Q: The target is a DUF1987 domain-containing protein from Bacteroidota: MEELYIPGSDKTFTFNLKPGYIHIQGCSYPSNASVYFKPAHEWVKKYAEHPETVTILDCDFLCCDSSSARELTDLLHTLMKGINMAGKELKVRWRTDDDEDLLALAETIEERLNLRFEYYK

The starting binder is a nanobody: QVQLVESGGGLVQAGDSLRLSCAASGRTDSIYFTGWFRQAPGKERERVASIFISEGEIDYADSVKGRFTISRDNAKRTLYLQMNTLKPEDTAVYYCAAYDGYNKAYWGQGTQVTVSS

This is the structural model for those sequences.
């Protein structure tokens, strides 16, 4: 599967999409999150059909608004289901950097998806 | 932590039926995905049938649709695979799998199913 790099802005995440290692970083609070997330959703859907033995999702965020959080949750749900159905492993790493809002977001996604993240600074 | 033990494998003729069981023990309340996988010699392990427990979503591999049925007995903590109209290409080691909330995959040791022509 081809790698995909989606450069971000001061208002949108940068996506570095590689088989087995997905890195999402920056801030996301665009007026139209679904448009910015669409290429990442398409890539992840295709990747999840034939994932690597272990996939790491590295969530390296500075900020994330509610519409972006909803898109991220959907993206992670797609990834998790495909990896489980392939009998493979998913590890989600989440940078907290002592940001209480980002930690609260992570915990919300964990509960929604019944999935636990590895936190780091 | 979860332990999984498969049973019910064996040698059968093409066209026969066989029922596999997977008994689960330990801390099973956090399991959100369970299913049957199989691995034939020289091939990658592949999904046969699976259940996402909260959604009640059941999925089958195309090669087994209409022939195999996955089911659960929650009281016995047991997952079943009813395999009808068996074919030689169904010959494999069959594994039970479960995923908990920490993305930990638990696997049984496998049960051999051999289908002769």
């Amino acid at each position: 599967m081809e790698e995909l790099y989606i450069p971000g802005s001061d208002k949108t995440f940068t996506f570095n999409l590689k088989p087995g290692y997905i890195h999402i970083q920056g801030c996301s609070y665009p007026s139209n999150a679904s448009v910015y997330f669409k290429p990442a959703h398409e890539w992840v859907k295709k990747y999840a059909e034939h994932p690597e033995t272990v996939t790491i999702l590295d969530c390296d965020f500075l900020c994330c608004d509610s519409s972006s959080a909803r898109e991220l949750t959907d993206l992670l749900h797609t990834l998790m289901k495909g990896i489980n159905m392939a009998g493979k492993e998913l590890k989600v790493r989440w940078r907290t950097d002592d940001d209480e809002d980002l930690l609260a977001l992570a915990e919300t996604i964990e509960e929604r998806l019944n999935l636990r993240f590895e936190y780091y600074k | 932590q979860v332990q999984l033990v498969e049973s019910g494998g064996g040698l059968v003729q093409a066209g026969d039926s066989l029922r596999l069981s997977c008994a689960a023990s330990g801390r099973t309340d956090s399991i959100y995905f369970t299913g049957w996988f199989r691995q034939a010699p020289g091939k990658e392990r592949e999904r046969v049938a699976s259940i996402f427990i909260s959604e009640g979503e059941i999925d089958y591999a195309d090669s087994v649709k209409g022939r195999f049925t996955i089911s659960r007995d929650n009281a016995k903590r047991t997952l079943y695979l009813q395999m009808n109209t068996l074919k030689p290409e169904d010959t494999a080691v069959y594994y039970c799998a479960a995923y908990d909330g920490y993305n930990k995959a638990y696997w049984g040791q496998g049960t051999q199913v051999t289908v002769s022509s």

Where do they meet?

A: The site spans the target's helical residues from H77 to A86, the loop and strand from G87 to L90, and a second stretch from N114 to E118. All three binder CDR loops and some framework residues face it. Numbering is sequential along each chain. Every structure and change in binding here is a prediction, not a measurement.

Q: What does N103→S do in CDR3?

A: Predicted binding is much weaker. Binder N103 hydrogen-bonds to the target's L90 backbone and rests against L90 and L115. Serine may be too short to do both, though the variant has no reliable pose to inspect.

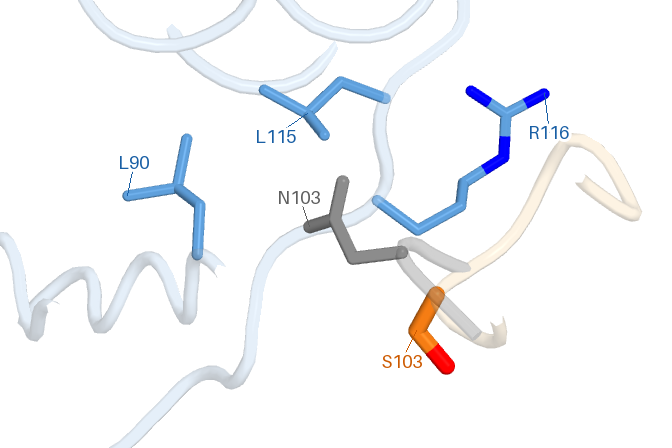
N103→S overlaid on the earlier pose, with the old side chain gray, the new one orange and target L90, L115 and R116 blue. Throughout, dashed lines are the polar contacts of just the one model drawn; some don't hold up in repeat predictions, and the text doesn't count them.

Q: What about S30→E + Y99→N, in CDR1 and CDR3?

A: The calculation disfavors the pair. Glutamate forms a salt bridge with target R116, but asparagine gives up the tyrosine's packing and its hydrogen bonds to the target backbone at G87 and K88. That loss may outweigh the gain here.

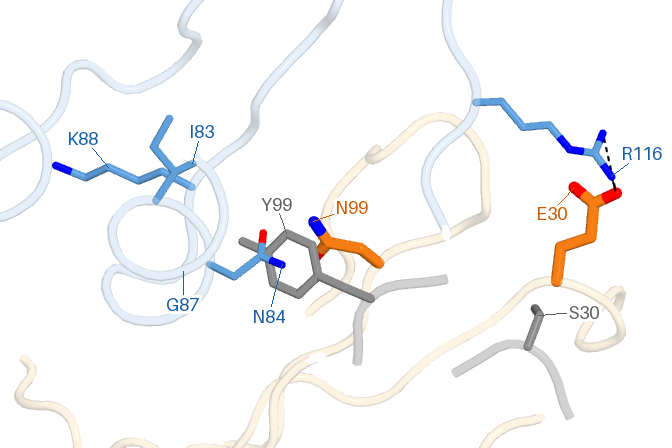
S30→E + Y99→N with target N84, G87, K88 and R116.

Q: And F52→D + Y102→T, in CDR2 and CDR3?

A: They are strongly disfavored by the calculation. The original rings lie against target K81, N84 and M85, and against R116, respectively. Small polar replacements probably sacrifice that packing, but their placement is uncertain.

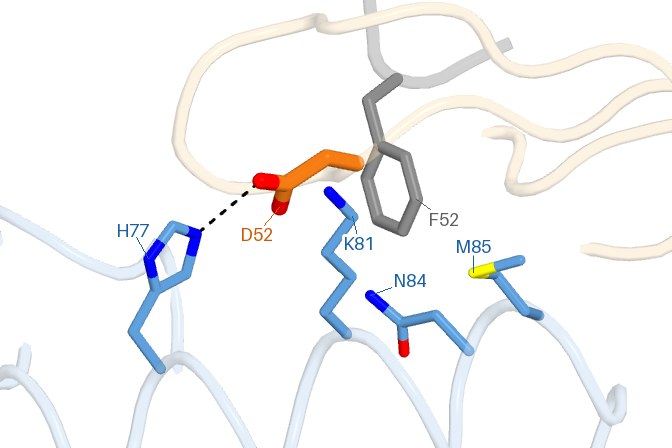
F52→D with target H77, K81, N84 and M85.

Q: How does Y99→S + N103→V fare?

A: Predicted binding weakens. Serine hydrogen-bonds to target N84 but lacks the ring's packing, while valine only grazes target E89 and L90 and loses L115. Either mutation could be responsible.

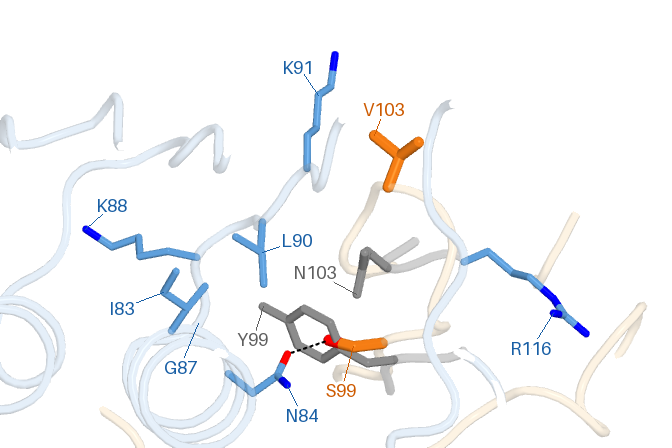
Y99→S + N103→V with target N84, G87, K88 and L90.

Q: What happens with Y102→L + N103→L?

A: Predicted binding is about the same, so the start remains the running best. Binder L102 still meets target R116, and L103 lies against target L90, K91 and L115. Nonpolar packing may make up for the lost hydrogen bond.

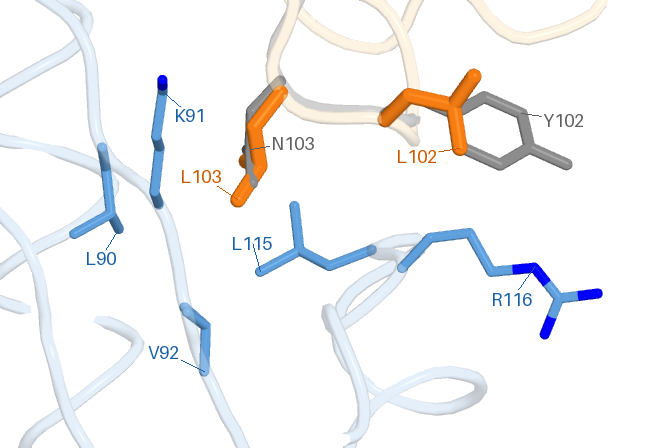
Y102→L + N103→L with target L90, K91, L115 and R116.

Q: And S30→A + Y99→L?

A: This pair gives far weaker predicted binding. Binder S30 only brushes target N114, whereas Y99 both packs and hydrogen-bonds, so losing the tyrosine is the likelier cause. No dependable pose emerges to confirm it.

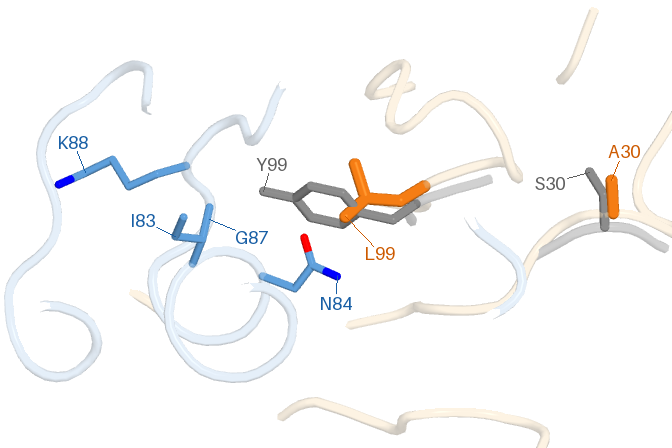
S30→A + Y99→L with target N84, G87 and K88.

Q: What does Y102→W do alone?

A: It leaves predicted binding essentially unchanged and is not kept. Either ring lies against target R116, and the larger one adds no new partner.

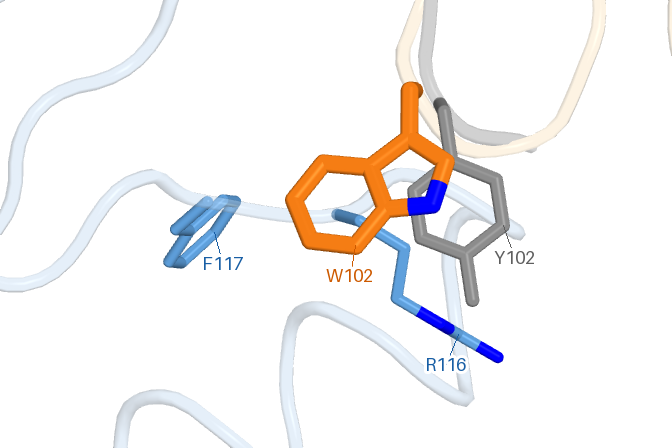
Y102→W with target R116 and F117.

Q: What about A105→I, further along CDR3?

A: Predicted binding is much stronger, making this the running best. Alanine has no consistent contact, while isoleucine packs against target G87 and E89, with a backbone hydrogen bond to E89. The larger, branched side chain plausibly fills unused space and steadies the loop beside the target strand.

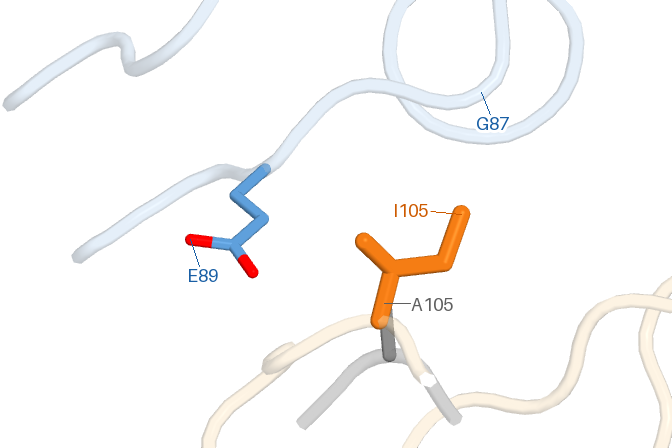
A105→I with target G87 and E89.

Q: On that design, how does Y99→R + Y102→H do?

A: The calculation strongly disfavors it. In the running best, Y99 hydrogen-bonds to the target backbone at N84 and K88, and Y102 to target R116. Added positive charge near target K88 may be unwelcome, but the variant cannot be placed reliably.

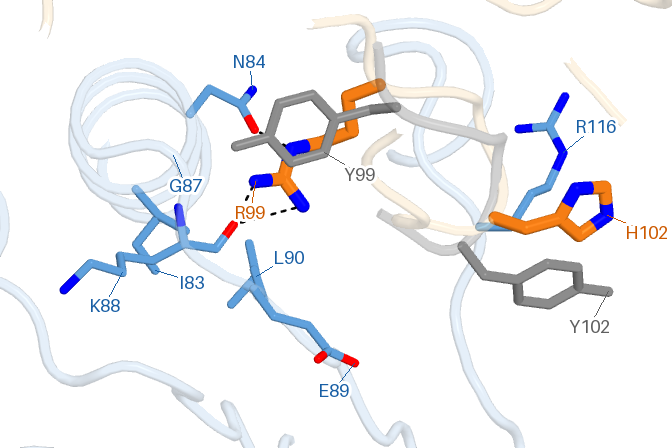
Y99→R + Y102→H with target N84, K88 and R116.

Q: And K104→R + I105→L, both in CDR3?

A: Binding is predicted to be much weaker. Either residue at 104 only skims target E89, and leucine retains the isoleucine's contacts. Elsewhere, binder G101 loses its backbone hydrogen bond to target R116, but other bonds form, so the contacts do not clearly explain so large a drop.

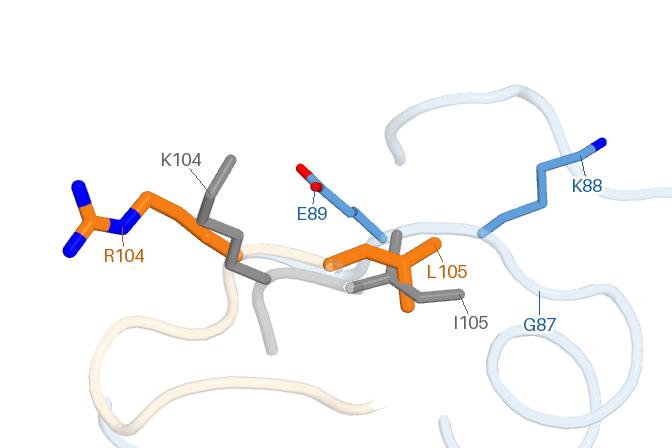
K104→R + I105→L with target G87, K88 and E89.

Q: What does N103→S do with I105 present?

A: Predicted binding is weaker than for the running best. Serine keeps the hydrogen bond to the target's L90 backbone but loses the one to N84 and the packing against L115. This suggests that reach matters as well as polarity.

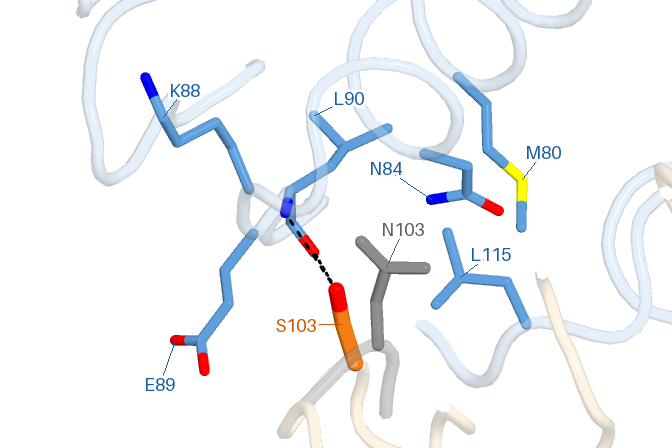
N103→S with target N84, L90 and L115.

Q: How about Y32→I + E57→A, in CDR1 and CDR2?

A: The pair is heavily disfavored by the calculation. Isoleucine still meets target N114, and alanine removes only a marginal contact with target K81. Binder F52 shifts from target H77 and M80 toward N84 and M85, but the contacts offer no clear cause.

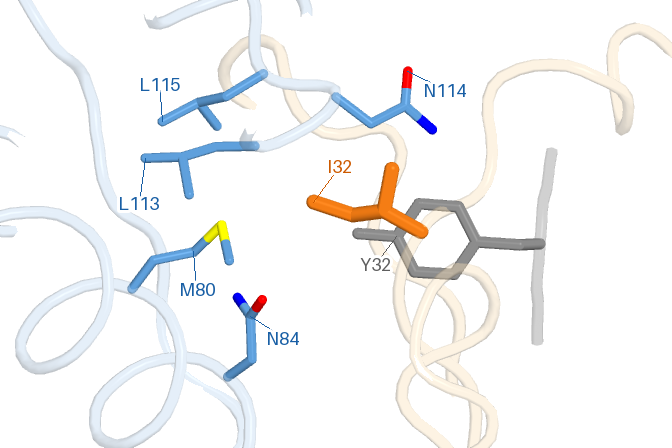
Y32→I, with the old binder overlaid on the new pose, near target M80, N84 and N114.

Q: What comes of Y32→T + G101→N, in CDR1 and CDR3?

A: The calculation favors it, and both mutations join I105 in the running best. Threonine maintains contact with target N114. Asparagine keeps the backbone hydrogen bond to target R116 and adds its own packing against N114. That may help, though the trial does not separate the two mutations.

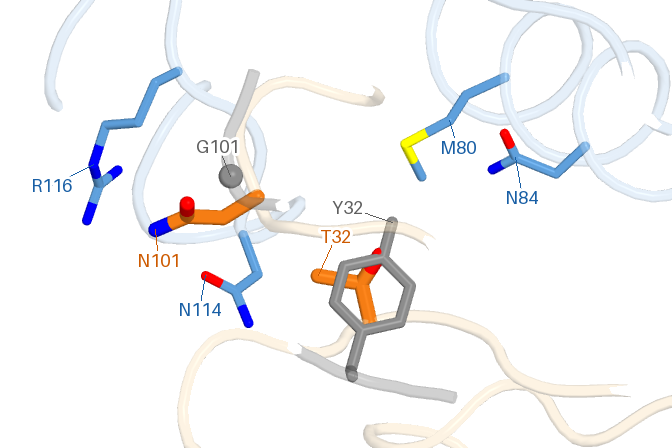
Y32→T + G101→N with target N84, N114 and R116.

Q: And E55→F + N103→H, in CDR2 and CDR3?

A: Predicted binding holds about level, and neither is kept. Phenylalanine trades a hydrogen bond to target H77 and a salt bridge with K81 for packing against H77 and L113. Histidine preserves the asparagine's hydrogen bonds and still reaches target L115, so it appears to fill the same role.

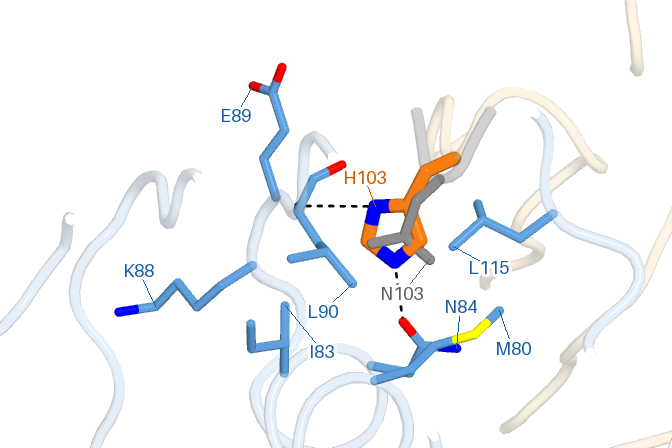
N103→H with target N84, E89, L90 and L115.

Q: How does N103→S fare alongside T32, N101 and I105?

A: It weakens predicted binding here too. Serine hydrogen-bonds to target N84 but loses the bond to the L90 backbone and the contact with L115. Binder I105 also loses its backbone hydrogen bond to target E89.

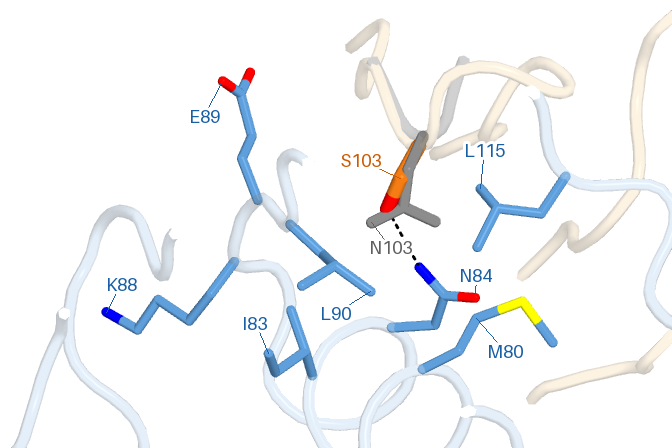
N103→S with target N84, E89, L90 and L115.

Q: What about Y99→N + Y102→W?

A: Predicted binding is stronger, and the pair enters the running best. Asparagine sheds the tyrosine's packing but keeps a hydrogen bond to the target's K88 backbone. Tryptophan lies against target R116, and binder N101 shifts its packing there from N114. Earlier, Y102→W is neutral alone and Y99→N belongs to a disfavored pair, so the gain probably depends on their combination or on the mutations already present.

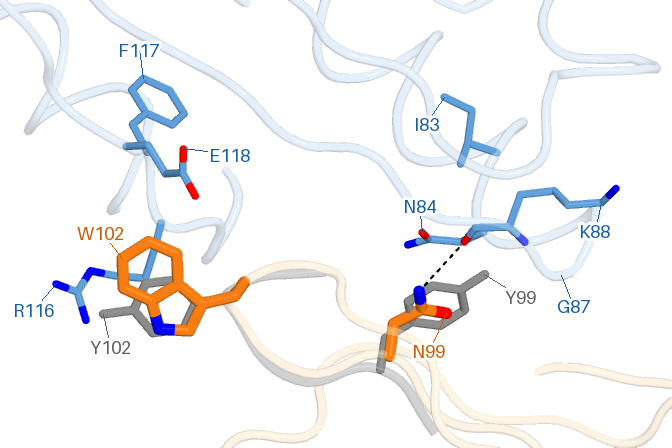
Y99→N + Y102→W with target N84, K88, R116 and E118.

Q: Which design is best overall?

A: The one carrying Y32→T + Y99→N + G101→N + Y102→W + A105→I. Its predicted binding is much stronger than the start's, and its interface is modelled with confidence.

Its sequence is: QVQLVESGGGLVQAGDSLRLSCAASGRTDSITFTGWFRQAPGKERERVASIFISEGEIDYADSVKGRFTISRDNAKRTLYLQMNTLKPEDTAVYYCAANDNWNKIYWGQGTQVTVSS

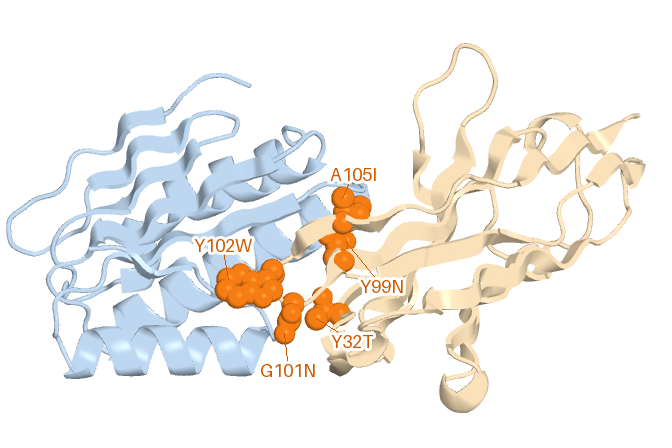
The whole final complex, with the target pale blue, the binder pale orange and the mutated side chains as orange spheres.

Q: What does this target want from a binder?

A: The predictions favor a CDR3 fitted closely to target G87 through L90 and to L115 and R116. The clearest gain is isoleucine at binder 105, against target G87 and E89. Binder 103 seems to need enough reach to touch both target L90 and L115, as asparagine, leucine and histidine do. At binder 102, tyrosine, tryptophan or leucine can cover target R116, beside the backbone hydrogen bond from binder 101. T32 with N101, and N99 with W102, are favored as pairs.

Around that loop, the modelled interface uses binder F33, F37 and F52 to cover the target helix near M85, with acidic E55 and E57 meeting target H77 and K81.

The calculation consistently disfavors serine at binder 103. It also argues against aspartate at 52, leucine or arginine at 99, Y32→I + E57→A, and even the conservative K104→R + I105→L, though those warnings all come from paired mutations.